Side-chain replacements in a minibinder designed against sporulation protein YabP

The starting design was a 69-residue minibinder with three helices, the first two of which lay against strands and adjoining loops of its target, sporulation protein YabP from Halobacteroidaceae. All structures and changes in binding described here were computed, not measured.

Target sequence: MSKHQVRMDNRELLEIEGVIEVINFSDEQISLATELGPLLILGEDLNIQQLNLDNGELIVDGYINGLDYSQDDNGDGILSNLFK

Starting binder sequence: SNLKGRLYLIGFRKFKEFKRRMKEKGKLTEEKAKRAAEEMVKAVREAYAKGTSPEEFEKIAERIVEILQ

Computed backbone of the complex, before any changes:
Amino acid sequence: MSKHQVRMDNRELLEIEGVIEVINFSDEQISLATELGPLLILGEDLNIQQLNLDNGELIVDGYINGLDYSQDDNGDGILSNLFK
Amino acid sequence: SNLKGRLYLIGFRKFKEFKRRMKEKGKLTEEKAKRAAEEMVKAVREAYAKGTSPEEFEKIAERIVEILQ
Repeated sequence: MSKHQVRMDNRELLEIEGVIEVINFSDEQISLATELGPLLILGEDLNIQQLNLDNGELIVDGYINGLDYSQDDNGDGILSNLFK
Repeated sequence: SNLKGRLYLIGFRKFKEFKRRMKEKGKLTEEKAKRAAEEMVKAVREAYAKGTSPEEFEKIAERIVEILQ
């Protein structure tokens, strides 16, 4: 039974399952809570095509620069915690 | 029911519209874009807590865009 799936086509279309919540957004970043932890989507001209939180589905288009699972629940990266 | 998802989608699209309008006027800054995103996420959360319909929230989000310009 899948908790979370990510599929990316041409670094232009991103389909994500297991999305629990949208934490924050801009057209360069979308921050999510997923079944497997926080996920930061990094890109350019990001656009949410579809968001269904009943079944945890998110479809994003734009230019995808990165998917980052290294952040904790406060949105900071792992390296930021080293300077505390 | 996907009320929360629909409200976030409306908020995101209005935020993108704010950026387009401000850029067209030559007034867009990184600080203004960040504030607009924060205010819109806050508005989505408040609308969801109150059970605001997507149609009603569309109008609220447009007014937020107008105020922030």

Binder residues F12, F15, M40 and V41 gathered around target F25, while binder Y8 and L9 extended the nonpolar contact to target V22, L51 and I48. Binder K4 and K19 formed salt bridges with target E21 and D27, respectively, and binder S1, N2, Y8, K16 and R45 hydrogen-bonded to the target backbone. Each mutant was made from, and compared with, the best design up to that point, called the parent.

The A37K/V41A mutant altered helix 2, where A37 grazed target F25 and V41 rested against it. It ranked far worse than the parent, and no reliable binding arrangement was predicted. A long, charged lysine may have crowded the ring while alanine withdrew nonpolar contact, but the two effects were not separated.

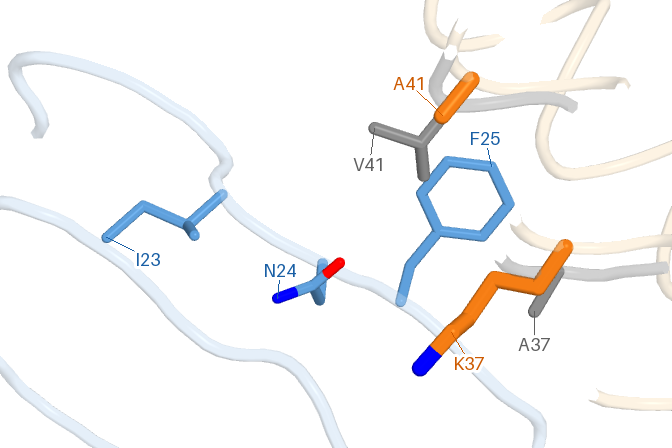
A37K/V41A beside target I23, N24 and F25, with old side chains in gray, new ones in orange and target residues in blue. In every panel, a dashed line is a polar contact in that particular model; the description keeps to bonds found in a majority of the models.

In K19Q/A37D, glutamine replaced the lysine paired with target D27, and aspartate replaced the alanine next to target F25. The modelled interface deteriorated sharply, leaving the binder's placement uncertain. Loss of the salt bridge and the cost of holding a carboxylate beside a nonpolar ring were both plausible causes.

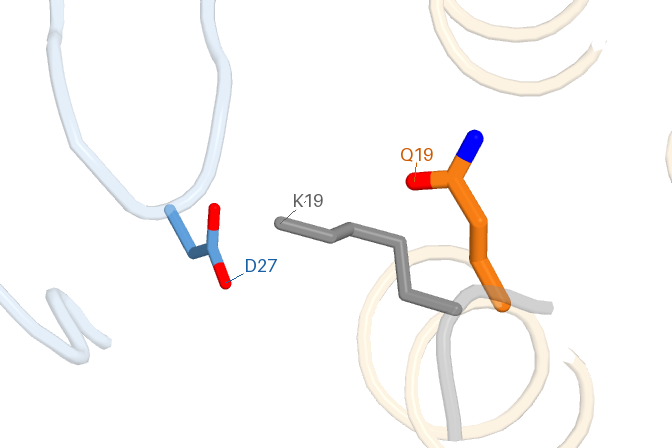
K19Q near target D27, with the mutant laid onto the parent's pose.

V41A/K59E shortened the valine lying on target F25 and reversed the charge of a helix 3 residue that had no consistent target contact. This mutant ranked worse and could not be placed with confidence. Reduced coverage of target F25 was the simplest explanation, although an indirect effect of K59E remained possible.

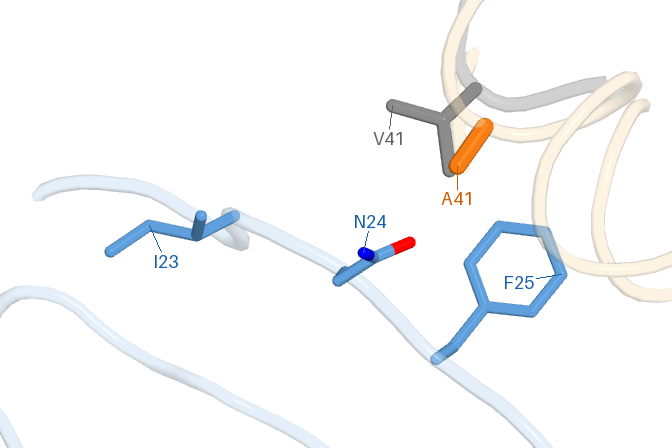
V41A with target I23, N24 and F25.

V41I added one carbon to the same valine on target F25. The modelled interface improved, and this mutant became the parent. Isoleucine contacted target N24 as well as F25, suggesting that the extra carbon filled available space while preserving the branched, nonpolar character of valine.

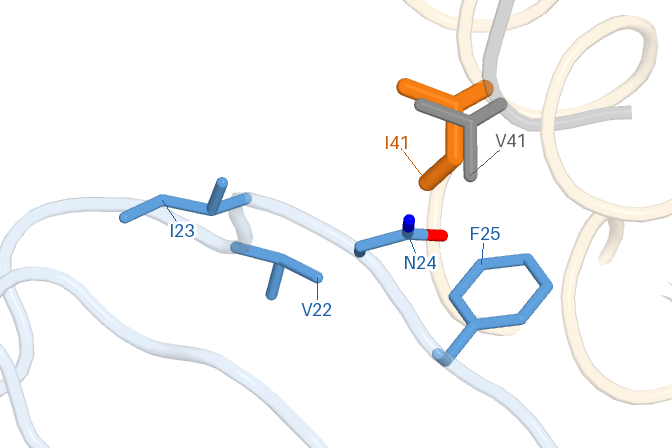
V41I with target V22, I23, N24 and F25.

F12M/R45F replaced a helix 1 ring that touched target F25, N47 and I48, together with a helix 2 arginine that hydrogen-bonded to the backbone of target V22 and I23. The result was expected to be a much weaker binder, and its contacts could not be assigned reliably. Methionine lacks the flat face of a ring, and a phenylalanine side chain cannot make arginine's hydrogen bonds, so either replacement could have been costly.

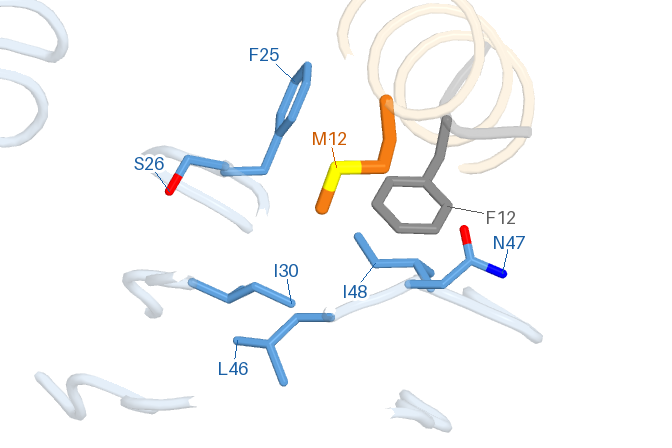
F12M among target F25, I30, L46, N47 and I48.

G11A/F12Y added a methyl group to a glycine that only brushed target F25, and a hydroxyl to the ring lying against target F25, N47 and I48. The mutant ranked better, and both replacements were carried forward. Binder Y12 kept the earlier contacts, reached target I30 and hydrogen-bonded to the backbone of target L46, while binder S1 gained a hydrogen bond to target D54. The tyrosine offered the more visible explanation, since A11 still made little contact, but alanine also favors helices more than glycine does and may have contributed.

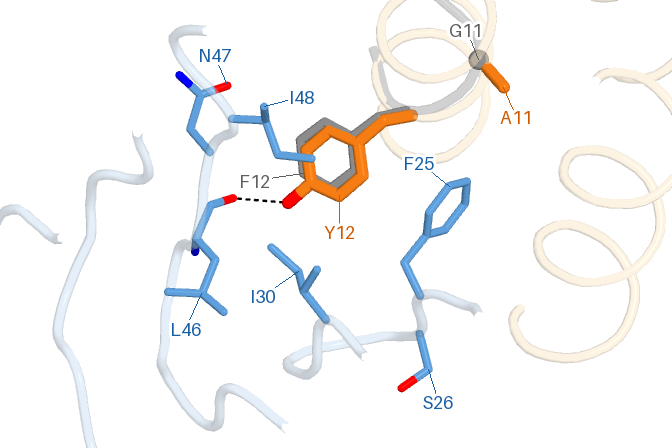
G11A/F12Y among target F25, S26, I30, L46, N47 and I48.

Y12Q/K19E exchanged that tyrosine, with its contacts around target F25 and L46, and the lysine that engaged both the side chain and backbone of target D27. A large deterioration of the modelled interface followed. Q12 found a hydrogen bond to the backbone of target I48 but lost target I30 and L46, and the new bond from binder S1 disappeared. E19 placed a negative charge close to target D27, so repulsion probably compounded the loss of the ring.

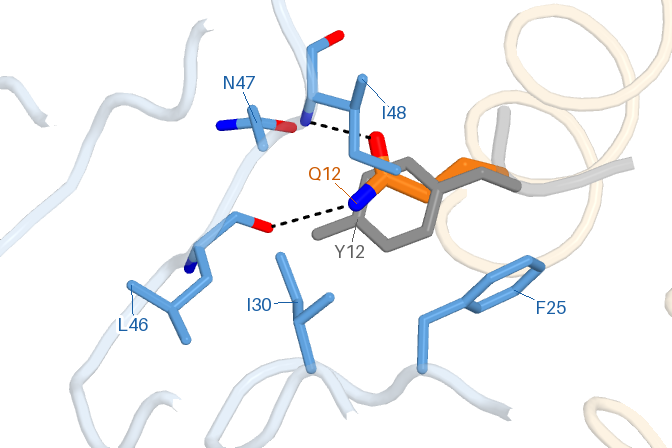
Y12Q with target F25, I30, L46, N47 and I48.

L9I converted the helix 1 leucine resting on target I48 into its isomer. It ranked far worse. Although I9 touched target Q50 and L51 in addition to I48, hydrogen bonds were lost from binder S1 and N2 to target D54 and from binder Y12 to target L46. Branching closer to the backbone may have altered how the helix sat, trading useful polar contacts for additional local packing.

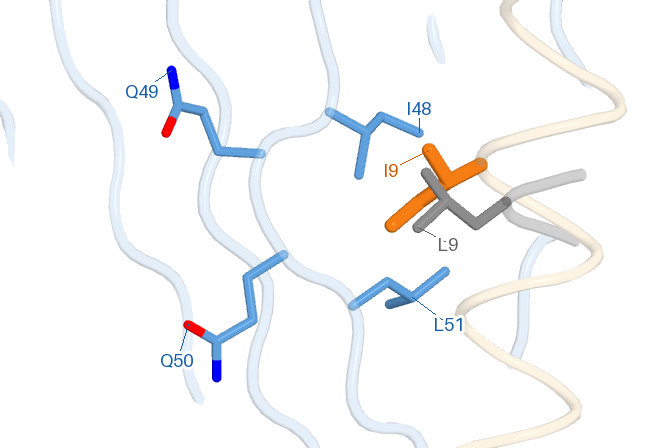
L9I beside target I48, Q49, Q50 and L51.

A37G/R63E removed a methyl group that by then lay against target F25, and reversed a helix 3 charge with no persistent partner on the target. This mutant was expected to be a stronger binder and became the parent. G37 only skimmed target N24 and F25, and E63 made no steady contact, but binder A33 now met target D27. Glycine may have let helix 2 settle closer to the target, though a contribution from the charge reversal could not be excluded.

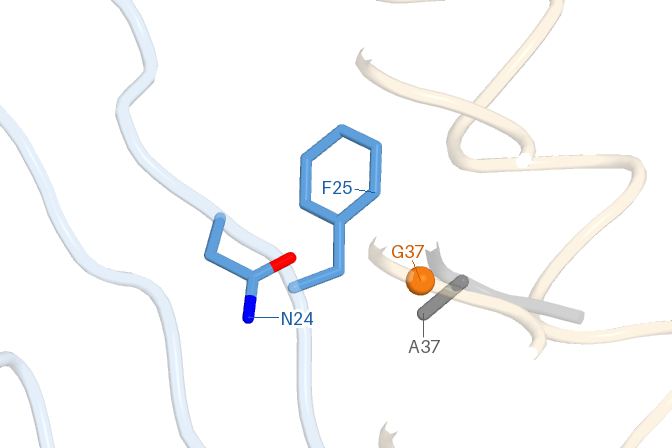
A37G next to target N24 and F25.

N2M replaced the loop asparagine that touched target N52 and hydrogen-bonded to the backbone of target L51 and L53. The modelled interface deteriorated. M2 retained only the bond from its own backbone to target D54, and a new backbone hydrogen bond from binder E38 to target N24 did not compensate. The asparagine amide, which can both donate and accept hydrogen bonds, apparently secured this end of the binder in a way methionine could not.

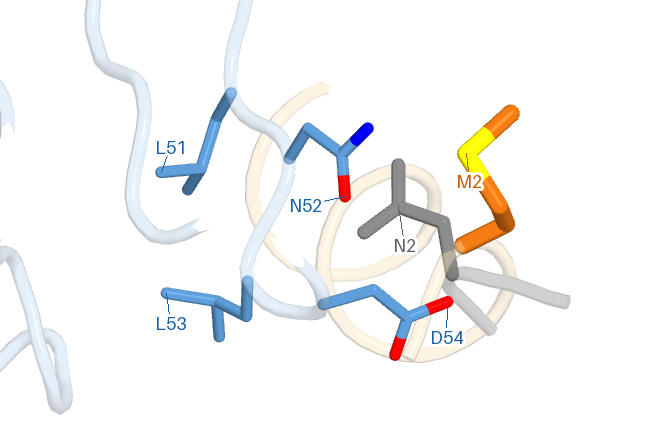
N2M with target L51, N52, L53 and D54.

N2L/Y12N changed the same asparagine, bonded to target L51 and L53, along with the tyrosine spanning target F25, I30 and L46 to I48. The pair ranked far below the parent. L2 had no stable contact, while N12 touched target F25 and I48 and bonded to the latter's backbone but no longer reached target I30, L46 or N47. Binder K16 picked up contact with target N47. The likely problem was the simultaneous loss of a polar anchor and a large ring.

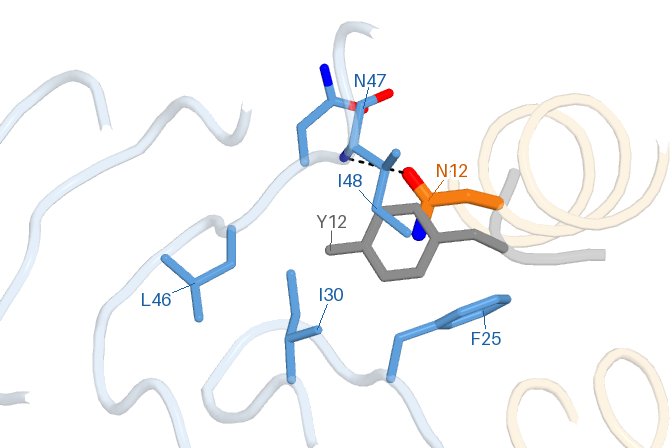
Y12N with target F25, I30, L46, N47 and I48.

G5E/F15Y placed glutamate at a glycine in slight contact with target L51 and L53, and added a hydroxyl to the ring lying on target F25 and S26. Predicted binding was much weaker, with no dependable model of the complex. A charged side chain may have fitted poorly in the narrow space beside two leucines, although its effect was not separated from that of the tyrosine.

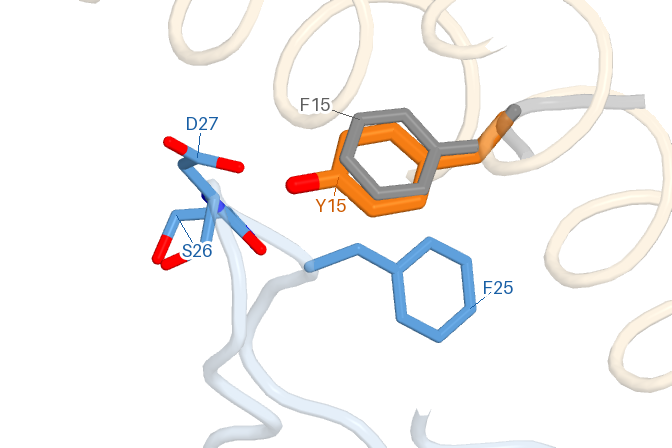
F15Y near target F25, S26 and D27, with the mutant laid onto the parent's pose.

Y12A/F15H altered two helix 1 rings that shared target F25, the first also reaching target I30 and L46 to I48, and the second target S26. The modelled interface deteriorated greatly, and the binder's position became uncertain. Removing one ring and making the other smaller and more polar probably dismantled much of the hydrophobic cluster.

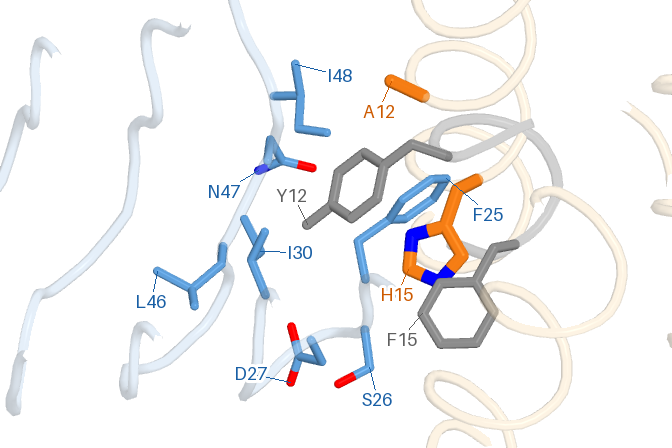
Y12A/F15H among target F25, S26, D27, I30, L46, N47 and I48.

L9I/G37A combined isoleucine at the leucine contacting target I48 with a return to alanine at the glycine skimming target N24 and F25. This mutant ranked far worse. I9 again reached target Q50 and L51, and A37 pressed on target F25, but the binder shifted and its A33 left target D27. Because L9I alone had already been very damaging, the result said little about the separate cost of alanine.

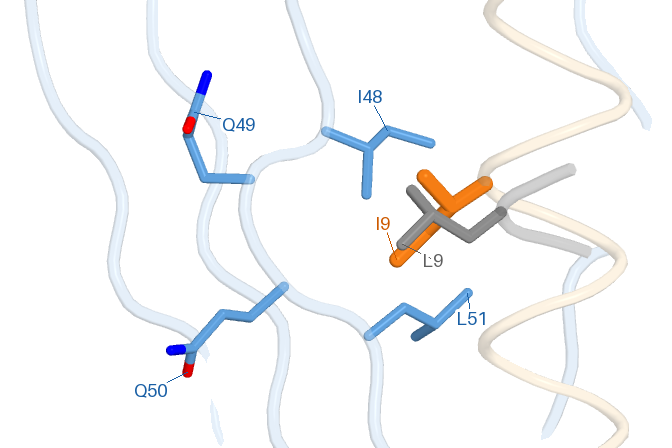
L9I in the double mutant, with target I48, Q49, Q50 and L51.

F15L substituted an aliphatic side chain for the ring against target F25 and S26. A much weaker binder was predicted. The binder moved on the target, so that L15 contacted target L51, binder Y8 came to lie on target F25, and binder A33 lost target D27. Hydrophobicity alone seemed insufficient at position 15, where the size and flat shape of phenylalanine probably helped to hold helix 1 in register.

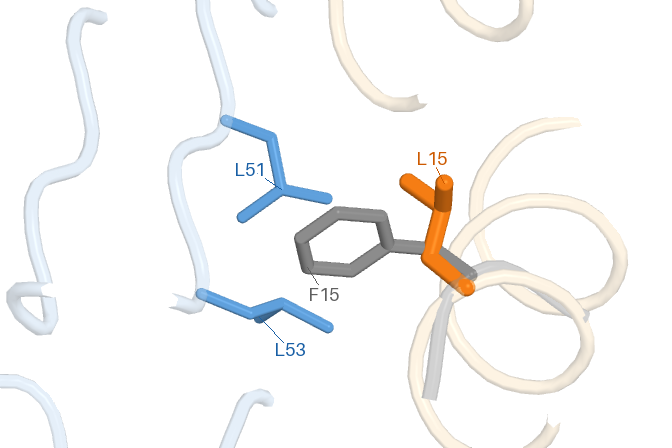
F15L with target L51 and L53, with the parent laid onto the mutant's pose.

N2S/I41M shortened the asparagine bonded to target L51 and L53 and replaced the isoleucine that, in this parent, covered target V22, N24 and F25. It ranked far worse and yielded no trustworthy binding arrangement. Serine may have been too short to bridge the backbone groups, and flexible methionine may have fitted less snugly than isoleucine, but neither was tested alone.

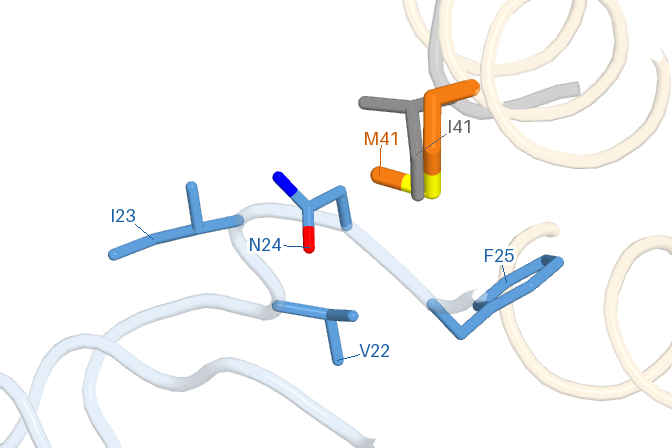
I41M beside target V22, I23, N24 and F25.

K4R/F15Y changed the lysine that paired with target E21 and leaned on target L53, as well as the phenylalanine on target F25 and S26. The mutant was expected to be a weaker binder. Both new residues kept those contacts and added hydrogen bonds, R4 to the backbone of target I20 and Y15 to that of target S26, while binder A33 lost contact with target D27. The contacts did not clearly explain the decline, and additional hydrogen bonds were evidently no guarantee of improvement.

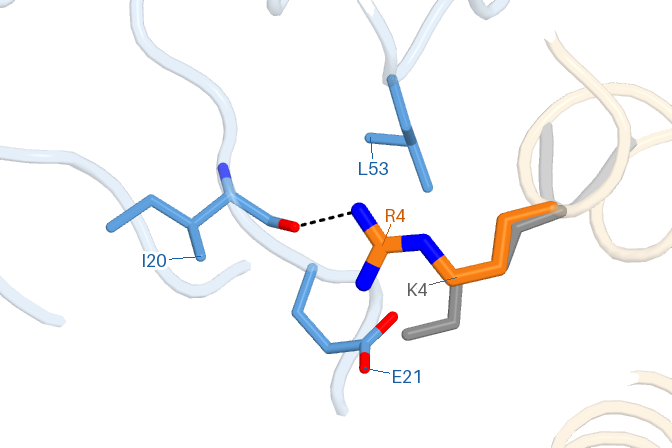
K4R with target I20, E21 and L53.

L9H put a polar ring in place of the leucine on target I48. The ranking was essentially unchanged, and the parent was retained. H9 kept the contact with target I48 and hydrogen-bonded to its backbone, while binder Y12 and K16 gained packing against target L46. Histidine, like leucine and unlike isoleucine, is unbranched at its first side-chain carbon, which suggested that shape near the backbone mattered more here than hydrophobicity.

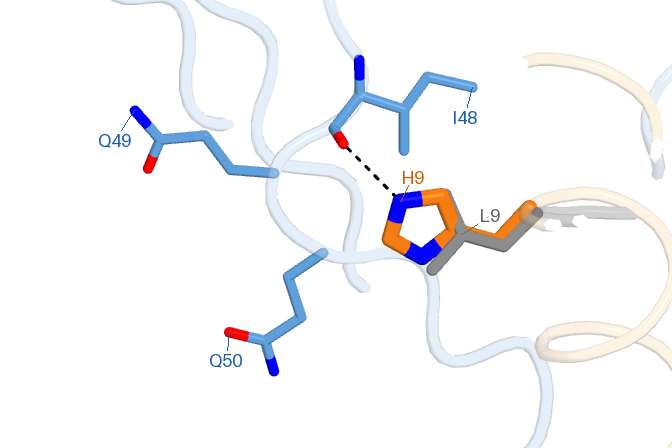
L9H beside target I48, Q49 and Q50.

The best design overall was G11A/F12Y/A37G/V41I/R63E. It ranked far better than the starting design, and its interface was predicted with confidence.

Final binder sequence: SNLKGRLYLIAYRKFKEFKRRMKEKGKLTEEKAKRAGEEMIKAVREAYAKGTSPEEFEKIAEEIVEILQ

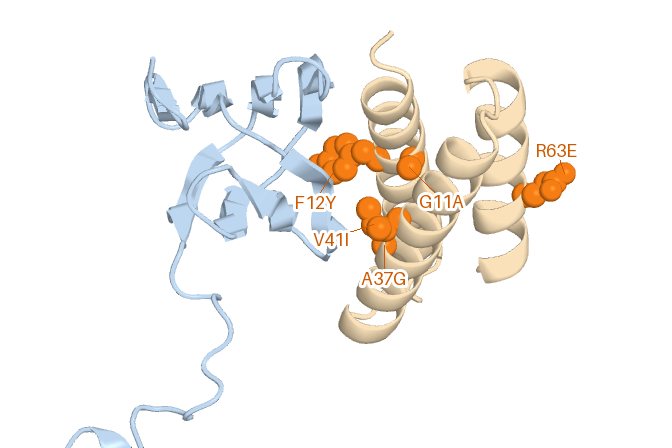
The final complex, with the target in pale blue, the binder in pale orange and side chains that differ from the starting design as orange spheres.

Taken together, the predictions favored a binder that enclosed target F25 with tyrosine at position 12, phenylalanine at 15 and isoleucine at 41, the tyrosine also reaching target I30 and the backbone of target L46. Small residues accompanied these wherever the helices passed close to the target, with glycine at 5 and 37 and alanine at 11, although none was varied alone. Binder Y8, which was never replaced, covered target E21, V22, L51 and L53, and position 9 accepted leucine or histidine against target I48. Around this center, the favored design held the target backbone through N2, K16 and R45 and met target E21 and D27 with lysines at 4 and 19.

The clearest things to avoid, on the evidence of single replacements, were methionine at binder position 2, isoleucine at 9 and leucine at 15. Less directly, the predictions for double mutants disfavored nonaromatic residues at 12, more polar rings at 15, alanine or methionine at 41, charged side chains at 5 or 37, and loss of the positive charge facing target D27.